Scientist: The target is an S1 motif domain-containing protein from Bacillota: MRERKRVSPRERDLKKQLFEKERPALNVKRGDLLKGRIYNVTDEGAFVFTEENHVGYIHPLEQDGPLKKGMVVEARVTFVRADGRVNLSLRPLKETARVVDAEKIVEYMKKRNGSMPFNDSTPPEVIKEKFGISKAAFKRALGKLFREGLIEDREGWITLK

The starting binder is a nanobody: QVQLQESGGGLVQPGGSLRLSCAASGSTSSIRFMGWYRQAPGKQREQVATINSGGVAAYADSVKGRFTISRDNAKNTVYLQMNSLKPEDTAVYYCNAVQLLSELGSVESWGQGTQVTVSS

Here is the predicted structure of the unmutated complex.
């Protein structure tokens, strides 16, 4: 016989208070920034009560560092749900990440006399060790640098122009 | 499972008033929000007003100050008082209920709709 789990009286009272104040996200759009407090963290993700009295959800893959109950966050709306709640993200937009990654690569080459032996053929583990990013992110950043004319390939060596 | 029955639609002159009702039946204990959507011919369905179980309401900007949503929890019924009606309020009005299944999951229930026509 499985024993029933009980929600603590304090935890139940807090959730009841939040839900009685909860306002559906009627006038919220994708891309909006909302500020709020994390009221629950589970293996499924983190839950935020915003200043607008909306309930938001941050999937683990949309988090940027560890989150704790009570933390105040400012998060971007990624989706407005039909139930009146929102999905939120703390991760940088992809274009911002590509810019940051490209800057890491350029800085590395500047410290190495303007070139590096790493390219599209370099194993993912080497890329992660040297730059702290995935091979997919590395390839996207290289693509940006090539399109902008900032680097060239000289016989397998990527070189700053 | 929740069933919703709307009533109170009809034909009204501009500046007039109507009161819509929506009675919920079935498994109503977990209803988080009830509210109203509308759909005019050739337009997408839009949210008009919603109210939570604690009586907190929200309104689309186009109806603020003219429409009032309220609920009777004992009867599991919500009302939409529509005042100062305009021709652009002409639409089929749908009642909606949102049930919370978990922190991540919800179920929506919809009524069949009631026609509101504001004719000048």
């Amino acid at each position: 016989m499985r024993e029933r789990k009980r929600v603590s009286p304090r935890e139940r009272d807090l959730k009841k208070q939040l839900f009685e104040k909860e306002r559906p996200a009627l006038n919220v759009k994708r891309g909006d920034l909302l500020k709020g407090r994390i009221y629950n963290v589970t293996d499924e993700g983190a839950f935020v009560f915003t200043e607008e009295n909306h309930v938001g959800y941050i999937h683990p893959l949309e988090q940027d560092g560890p989150l704790k109950k009570g933390m105040v966050v400012e998060a971007r709306v990624t989706f407005v749900r039909a139930d009146g709640r929102v999905n939120l993200s703390l991760r940088p937009l992809k274009e911002t990440a590509r810019v940051v990654d490209a800057e890491k690569i350029v800085e590395y080459m500047k410290k190495r006399n303007g070139s590096m032996p790493f390219n599209d053929s370099t194993p993912p583990e080497v890329i992660k060790e040297k730059f702290g990013i995935s091979k997919a992110a590395f390839k996207r950043a290289l693509g940006k640098l090539f399109r902008e004319g900032l680097i060239e390939d000289r016989e397998g060596w990527i070189t700053l122009k | 499972q929740v069933q919703l029955q709307e009533s109170g639609g009809g034909l009204v002159q501009p500046g007039g008033s109507l009161r819509l009702s929506c009675a919920a039946s079935g498994s109503t204990s977990s209803i988080r929000f009830m509210g109203w959507y509308r759909q005019a011919p050739g337009k997408q369905r839009e949210q008009v007003a919603t109210i939570n179980s604690g009586g907190v309401a929200a309104y689309a900007d186009s109806v603020k100050g003219r429409f009032t949503i309220s609920r009777d929890n004992a009867k599991n019924t919500v009302y939409l008082q529509m005042n100062s009606l305009k021709p652009e309020d002409t639409a089929v009005y749908y009642c909606n209920a949102v049930q919370l299944l978990s922190e991540l999951g919800s179920v929506e229930s919809w009524g069949q709709g009631t026609q509101v026509t504001v004719s000048s």

Where do they meet?

Colleague: The target offers a helical stretch with Lys15 and Phe19 to Lys21, a loop from Glu22 to Asn27, strand residues including Tyr39, Asn40, Phe47 and Tyr57, and a segment from Arg81 to Arg85. Numbering is sequential along each chain, with no antibody scheme. Every structure and outcome here is computed, and none has experimental support. Each variant is built on the incumbent, the best design so far, and compared with it.

Scientist: In the binder's CDR3, Glu103 forms a salt bridge with target Lys15, hydrogen-bonds to Tyr39 and rests on Phe47. How does E103D fare?

Colleague: Worse, by prediction, so Glu103 stays. The variant finds no reliable docking position. Aspartate keeps the charge with less reach, which may matter in this background, but there are no contacts to check that against.

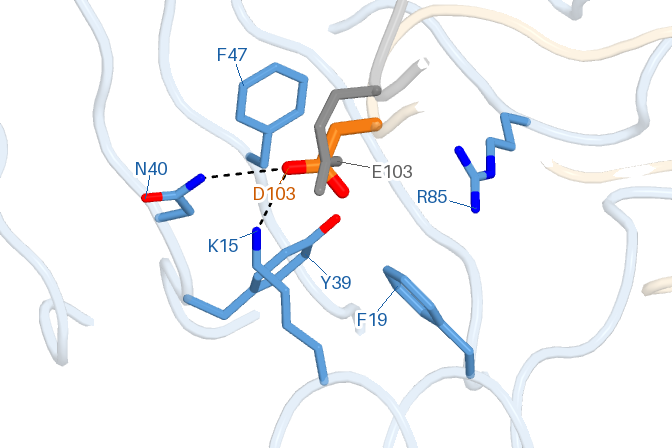
E103D near target Lys15, Tyr39 and Phe47, with the old side chain gray, the new one orange and target residues blue. Each close-up shows one of several predicted models, with close polar atoms joined by dashes; the text goes by what most predictions agree on, which may be fewer bonds.

Scientist: Glu108, also in CDR3, lies against target Ala82. Would E108Q lose grip?

Colleague: No, its predicted grip tightens, and it becomes the incumbent. Gln108 still touches Ala82, and binder Leu100 gains contact with Asp83. Removing a negative charge near that aspartate probably helps.

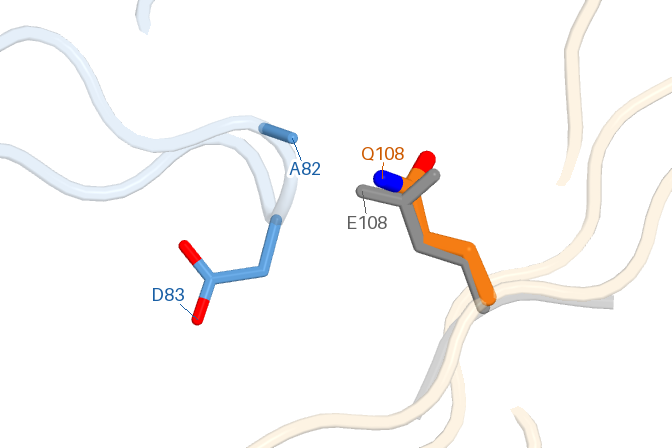
E108Q beside target Ala82 and Asp83.

Scientist: Phe33 in CDR1 sits against target Glu22, Pro24 and Asp83. Which way does F33L move binding?

Colleague: Downward in the prediction, with no dependable pose, so Phe33 is kept. A broad, flat ring may span those two target segments in a way leucine cannot.

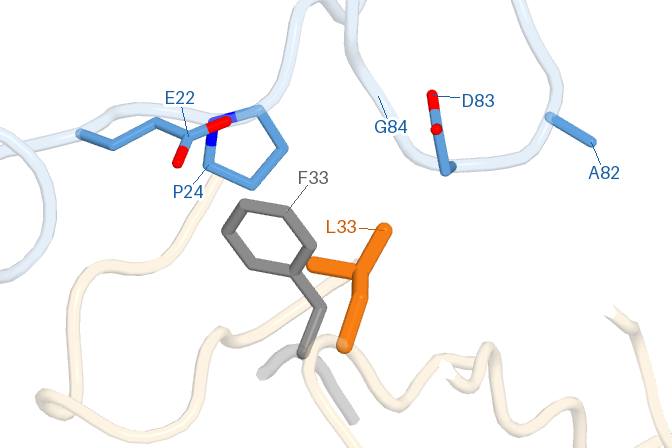
F33L among target Glu22, Pro24 and Asp83.

Scientist: Ala57 in CDR2 only grazes target Arg23. How does A57N compare with the incumbent?

Colleague: It is predicted to fare about equally and is not adopted. Asn57 makes a backbone hydrogen bond to Arg23, and binder Val56 picks up Lys21. A backbone bond needs no particular side chain, so asparagine may add little.

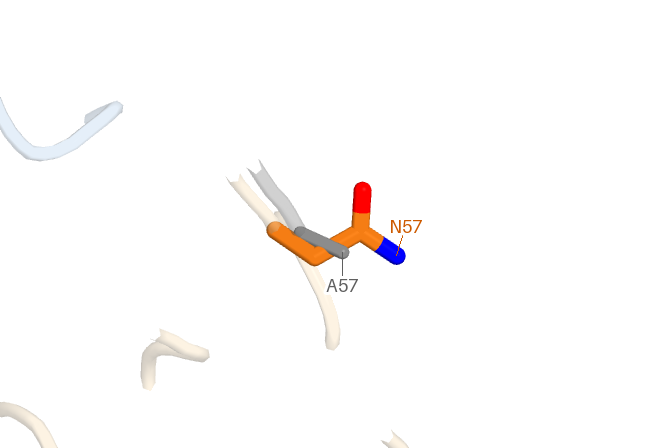
A57N, with no target residue near enough to draw.

Scientist: Arg32 in CDR1 has no stable contact in the incumbent, though it starts out near target Arg85. Would R32H loosen the hold?

Colleague: No, the modelled hold tightens, giving a new incumbent. His32 leans on Phe19 and hydrogen-bonds to Glu22. A compact, mostly neutral ring plausibly suits both, while avoiding repulsion from Arg85. Elsewhere, binder Val56, Ala58 and Glu103 gain contacts with Lys21, Pro24 and Asn40 respectively, while Leu100 loses Asp83 and Leu104 loses its backbone bond to Arg81.

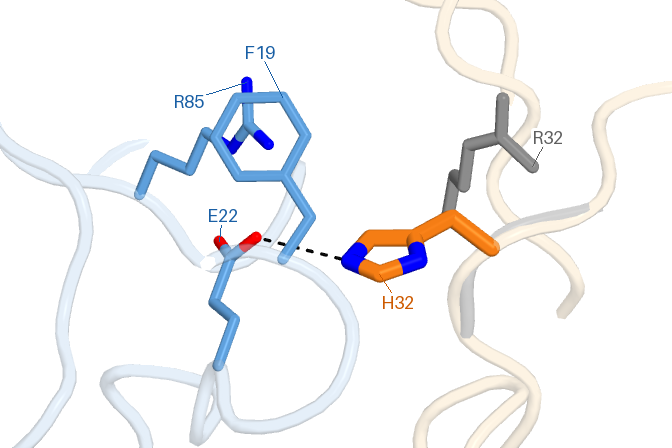
R32H with target Phe19, Glu22 and Arg85.

Scientist: Leu100 in CDR3 now rests on target Arg85. What direction does binding take with L100A?

Colleague: Predicted binding deteriorates, and the replacement is dropped. Ala100 hardly reaches Arg85, although binder Glu103 gains contact with Phe19. A methyl group is probably too small to cover the arginine's side chain.

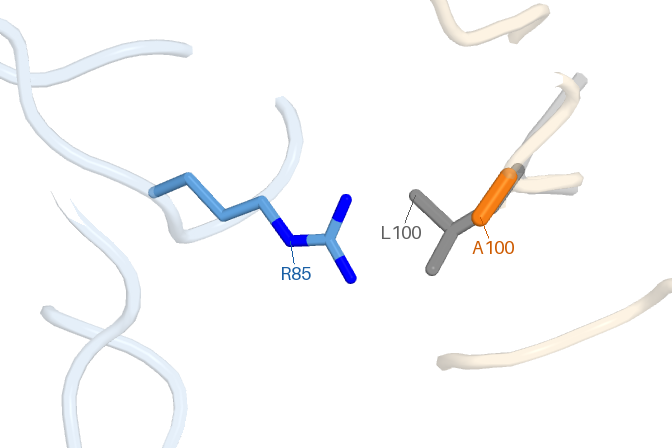
L100A next to target Arg85.

Scientist: From that same leucine on Arg85, how does L100F fare?

Colleague: Better in the model, and it takes over as incumbent. Phe100 touches both Asp83 and Arg85 of the target. The ring offers more surface, and aromatic faces pair well with arginine's flat, charged tip, which could contribute.

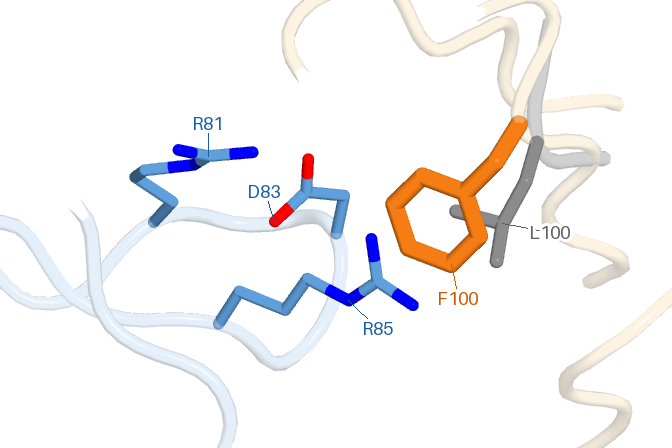
L100F facing target Arg81, Asp83 and Arg85.

Scientist: With Phe100 against target Asp83 and Arg85, would F100M lose grip?

Colleague: Yes, its grip is expected to loosen, so phenylalanine remains. Met100 touches the same two residues, so the contacts alone do not explain the loss. A flexible chain may be a poorer partner than a rigid ring.

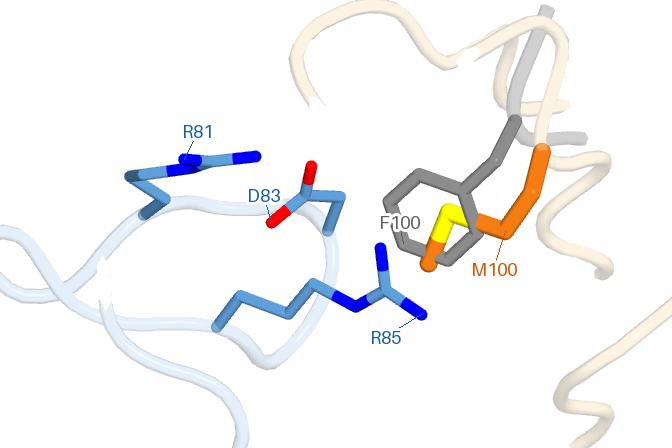
F100M alongside target Arg81, Asp83 and Arg85.

Scientist: Ser53 in CDR2 has no consistent target contact. Does S53T shift binding either way?

Colleague: No real change is predicted, and serine stays. Thr53 also makes no lasting contact, so its extra methyl seems to have nothing to meet.

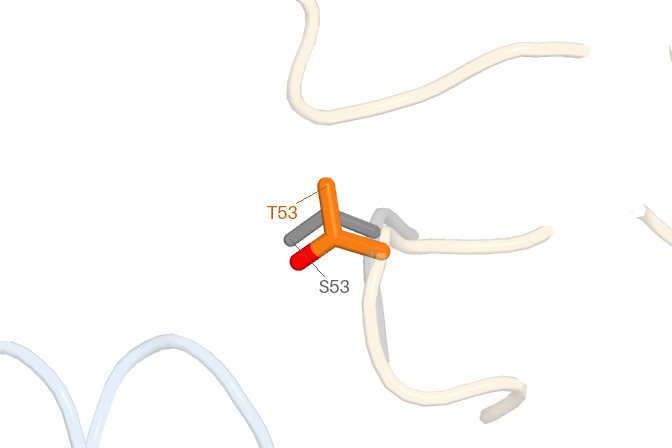
S53T, with no target residue within drawing distance.

Scientist: Val56 in CDR2 nestles against target Lys21 and Arg23. How does V56H do?

Colleague: It is computed to fare worse, and valine is retained. His56 merely brushes Glu20, Lys21 and Arg23, though binder Phe33 gains contact with Arg23. A small nonpolar group probably fits the carbon stems of those basic residues better than a polar ring.

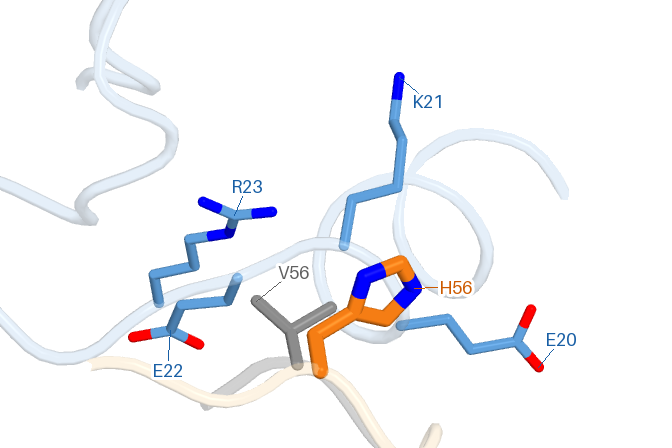
V56H by target Glu20, Lys21, Glu22 and Arg23.

Scientist: Asn52 in CDR2 hydrogen-bonds to the target backbone at Phe19, Glu20 and Glu22. Would N52D weaken the grip?

Colleague: Yes, the predicted grip loosens greatly, and no trustworthy pose emerges. Asn52 stays. Its amide can donate hydrogen bonds to backbone carbonyls, which charged aspartate cannot. That likely drives the loss, perhaps compounded by placing a negative charge near two glutamates.

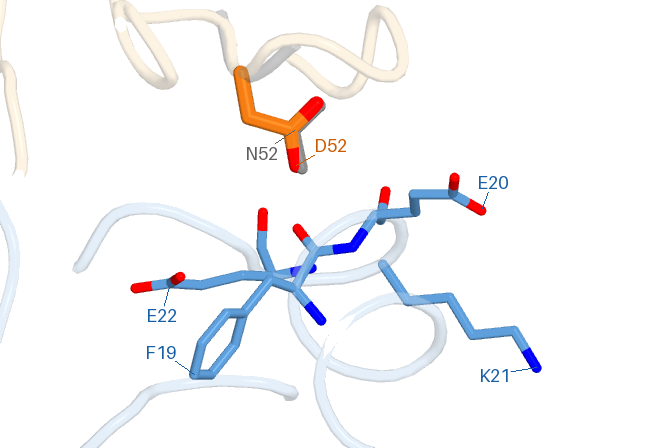
N52D laid onto the earlier design's pose, with target Phe19, Glu20, Lys21 and Glu22.

Scientist: Back at Phe100, which covers target Asp83 and Arg85, which way does F100T send binding?

Colleague: Steeply downward, by prediction, so the incumbent stands. Thr100 only skims Arg85 and misses Asp83. As with alanine, a short side chain seems unable to cover this patch.

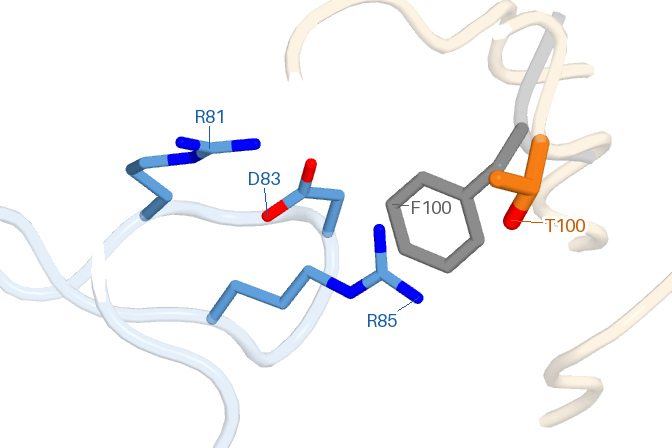
F100T opposite target Arg81, Asp83 and Arg85.

Scientist: Glu103 now pairs with target Lys15, hydrogen-bonds to Asn40 and touches Tyr39 and Phe47. How does E103D fare on this incumbent?

Colleague: About equally in the prediction, and glutamate is kept. Asp103 preserves the salt bridge, the Asn40 bond and the Phe47 contact, losing only Tyr39. The same replacement is predicted to hurt the starting design, so its effect depends on context. Perhaps an interface better supported elsewhere tolerates the shorter reach.

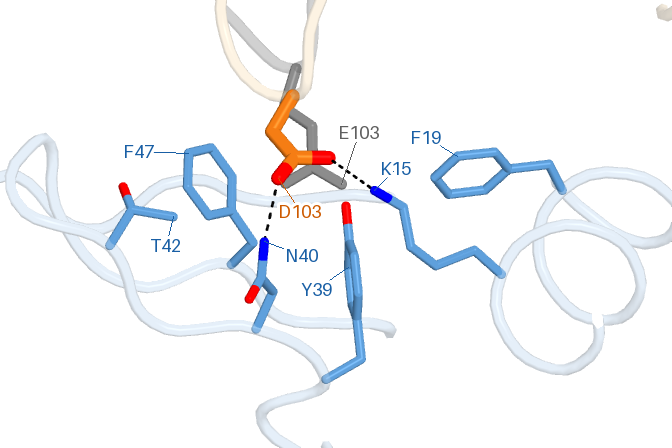
E103D with target Lys15, Tyr39, Asn40 and Phe47.

Scientist: Given those same Glu103 contacts, would E103L lose grip?

Colleague: Yes, the modelled grip slackens, and the variant is set aside. Leu103 keeps only Phe47, and binder Leu104 regains its backbone bond to Arg81. Since aspartate is tolerated here, the likely cost is the loss of the polar links to Lys15 and Asn40.

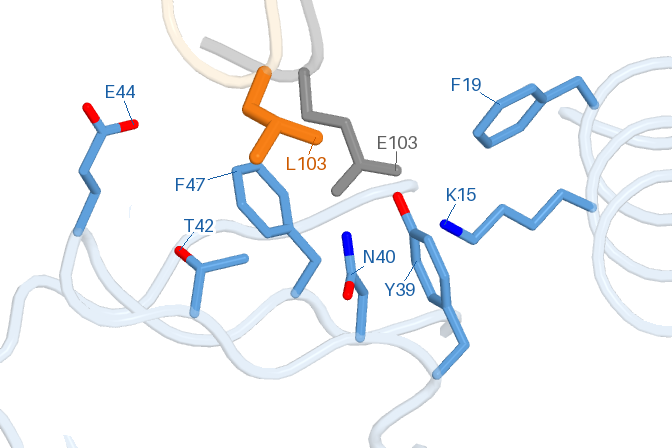
E103L amid target Lys15, Tyr39, Asn40 and Phe47.

Scientist: Tyr59 in CDR2 makes a backbone hydrogen bond to target Asn27. In which direction does Y59S move binding?

Colleague: In neither, to judge by the prediction, and tyrosine stays. Ser59 makes the same backbone bond, which suggests the ring contributes little to this interface.

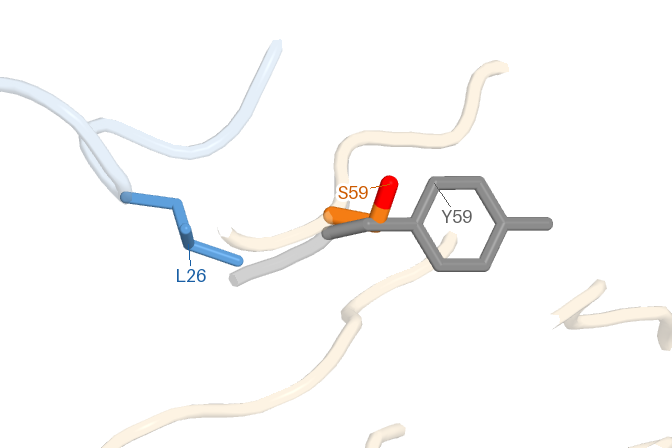
Y59S near target Leu26.

Scientist: Leu104 in CDR3 lies against target Glu44, Phe47 and Tyr57. How does L104N fare?

Colleague: Its predicted binding is about equal, so leucine remains. Asn104 keeps Phe47 and Tyr57, loses Glu44 and hydrogen-bonds to Arg81. The new bond may offset the reduced nonpolar contact.

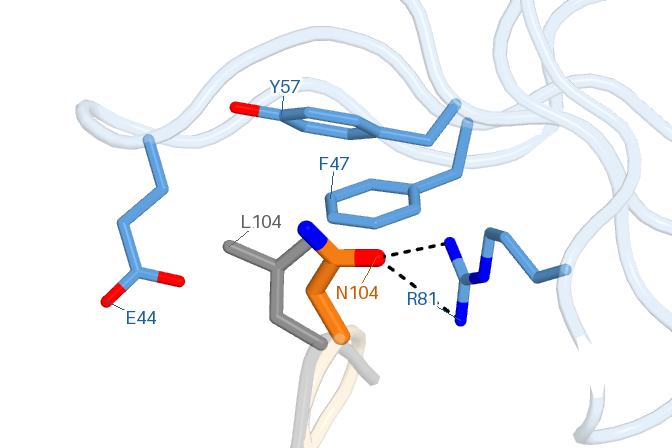
L104N among target Glu44, Phe47, Tyr57 and Arg81.

Scientist: Which design comes out best overall?

Colleague: The one carrying R32H, L100F and E108Q. It is predicted to bind far better than the start, though confidence in its interface is only moderate. Its sequence is: QVQLQESGGGLVQPGGSLRLSCAASGSTSSIHFMGWYRQAPGKQREQVATINSGGVAAYADSVKGRFTISRDNAKNTVYLQMNSLKPEDTAVYYCNAVQFLSELGSVQSWGQGTQVTVSS

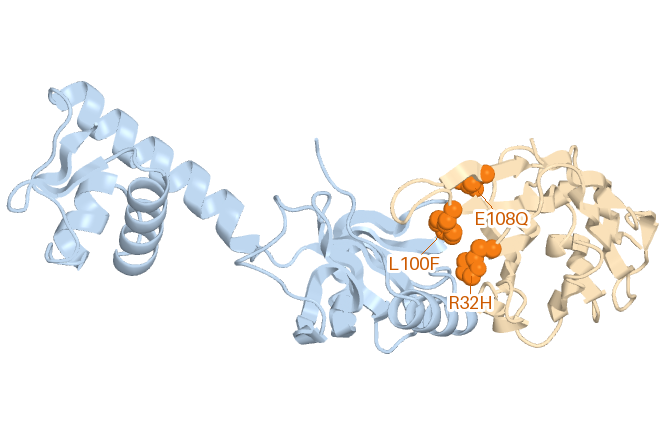
The whole final complex, with the target pale blue, the binder pale orange and side chains that differ from the start as orange spheres.

Scientist: So what does this target want from a binder?

Colleague: Along the target's stretch from Phe19 to Pro24, the predictions favor binder His32 against Phe19 and Glu22, the ring of Phe33 on Pro24, an asparagine at 52 bonding to the backbone, and a compact valine at 56 against Lys21 and Arg23.

In CDR3, they favor an aromatic ring at 100 over target Asp83 and Arg85, neutral glutamine at 108 beside Ala82, and an acid at 103 for Lys15 and Asn40, with glutamate the safer choice across backgrounds. Binder position 104 accepts leucine or asparagine against target Phe47 and Tyr57, and positions 53, 57 and 59 tolerate the one replacement tried at each.

The predictions argue most strongly against aspartate at binder position 52 and threonine at 100. They also disfavor alanine or methionine at 100, leucine at 33 or 103, histidine at 56, and a return to the charged residues at 32 and 108.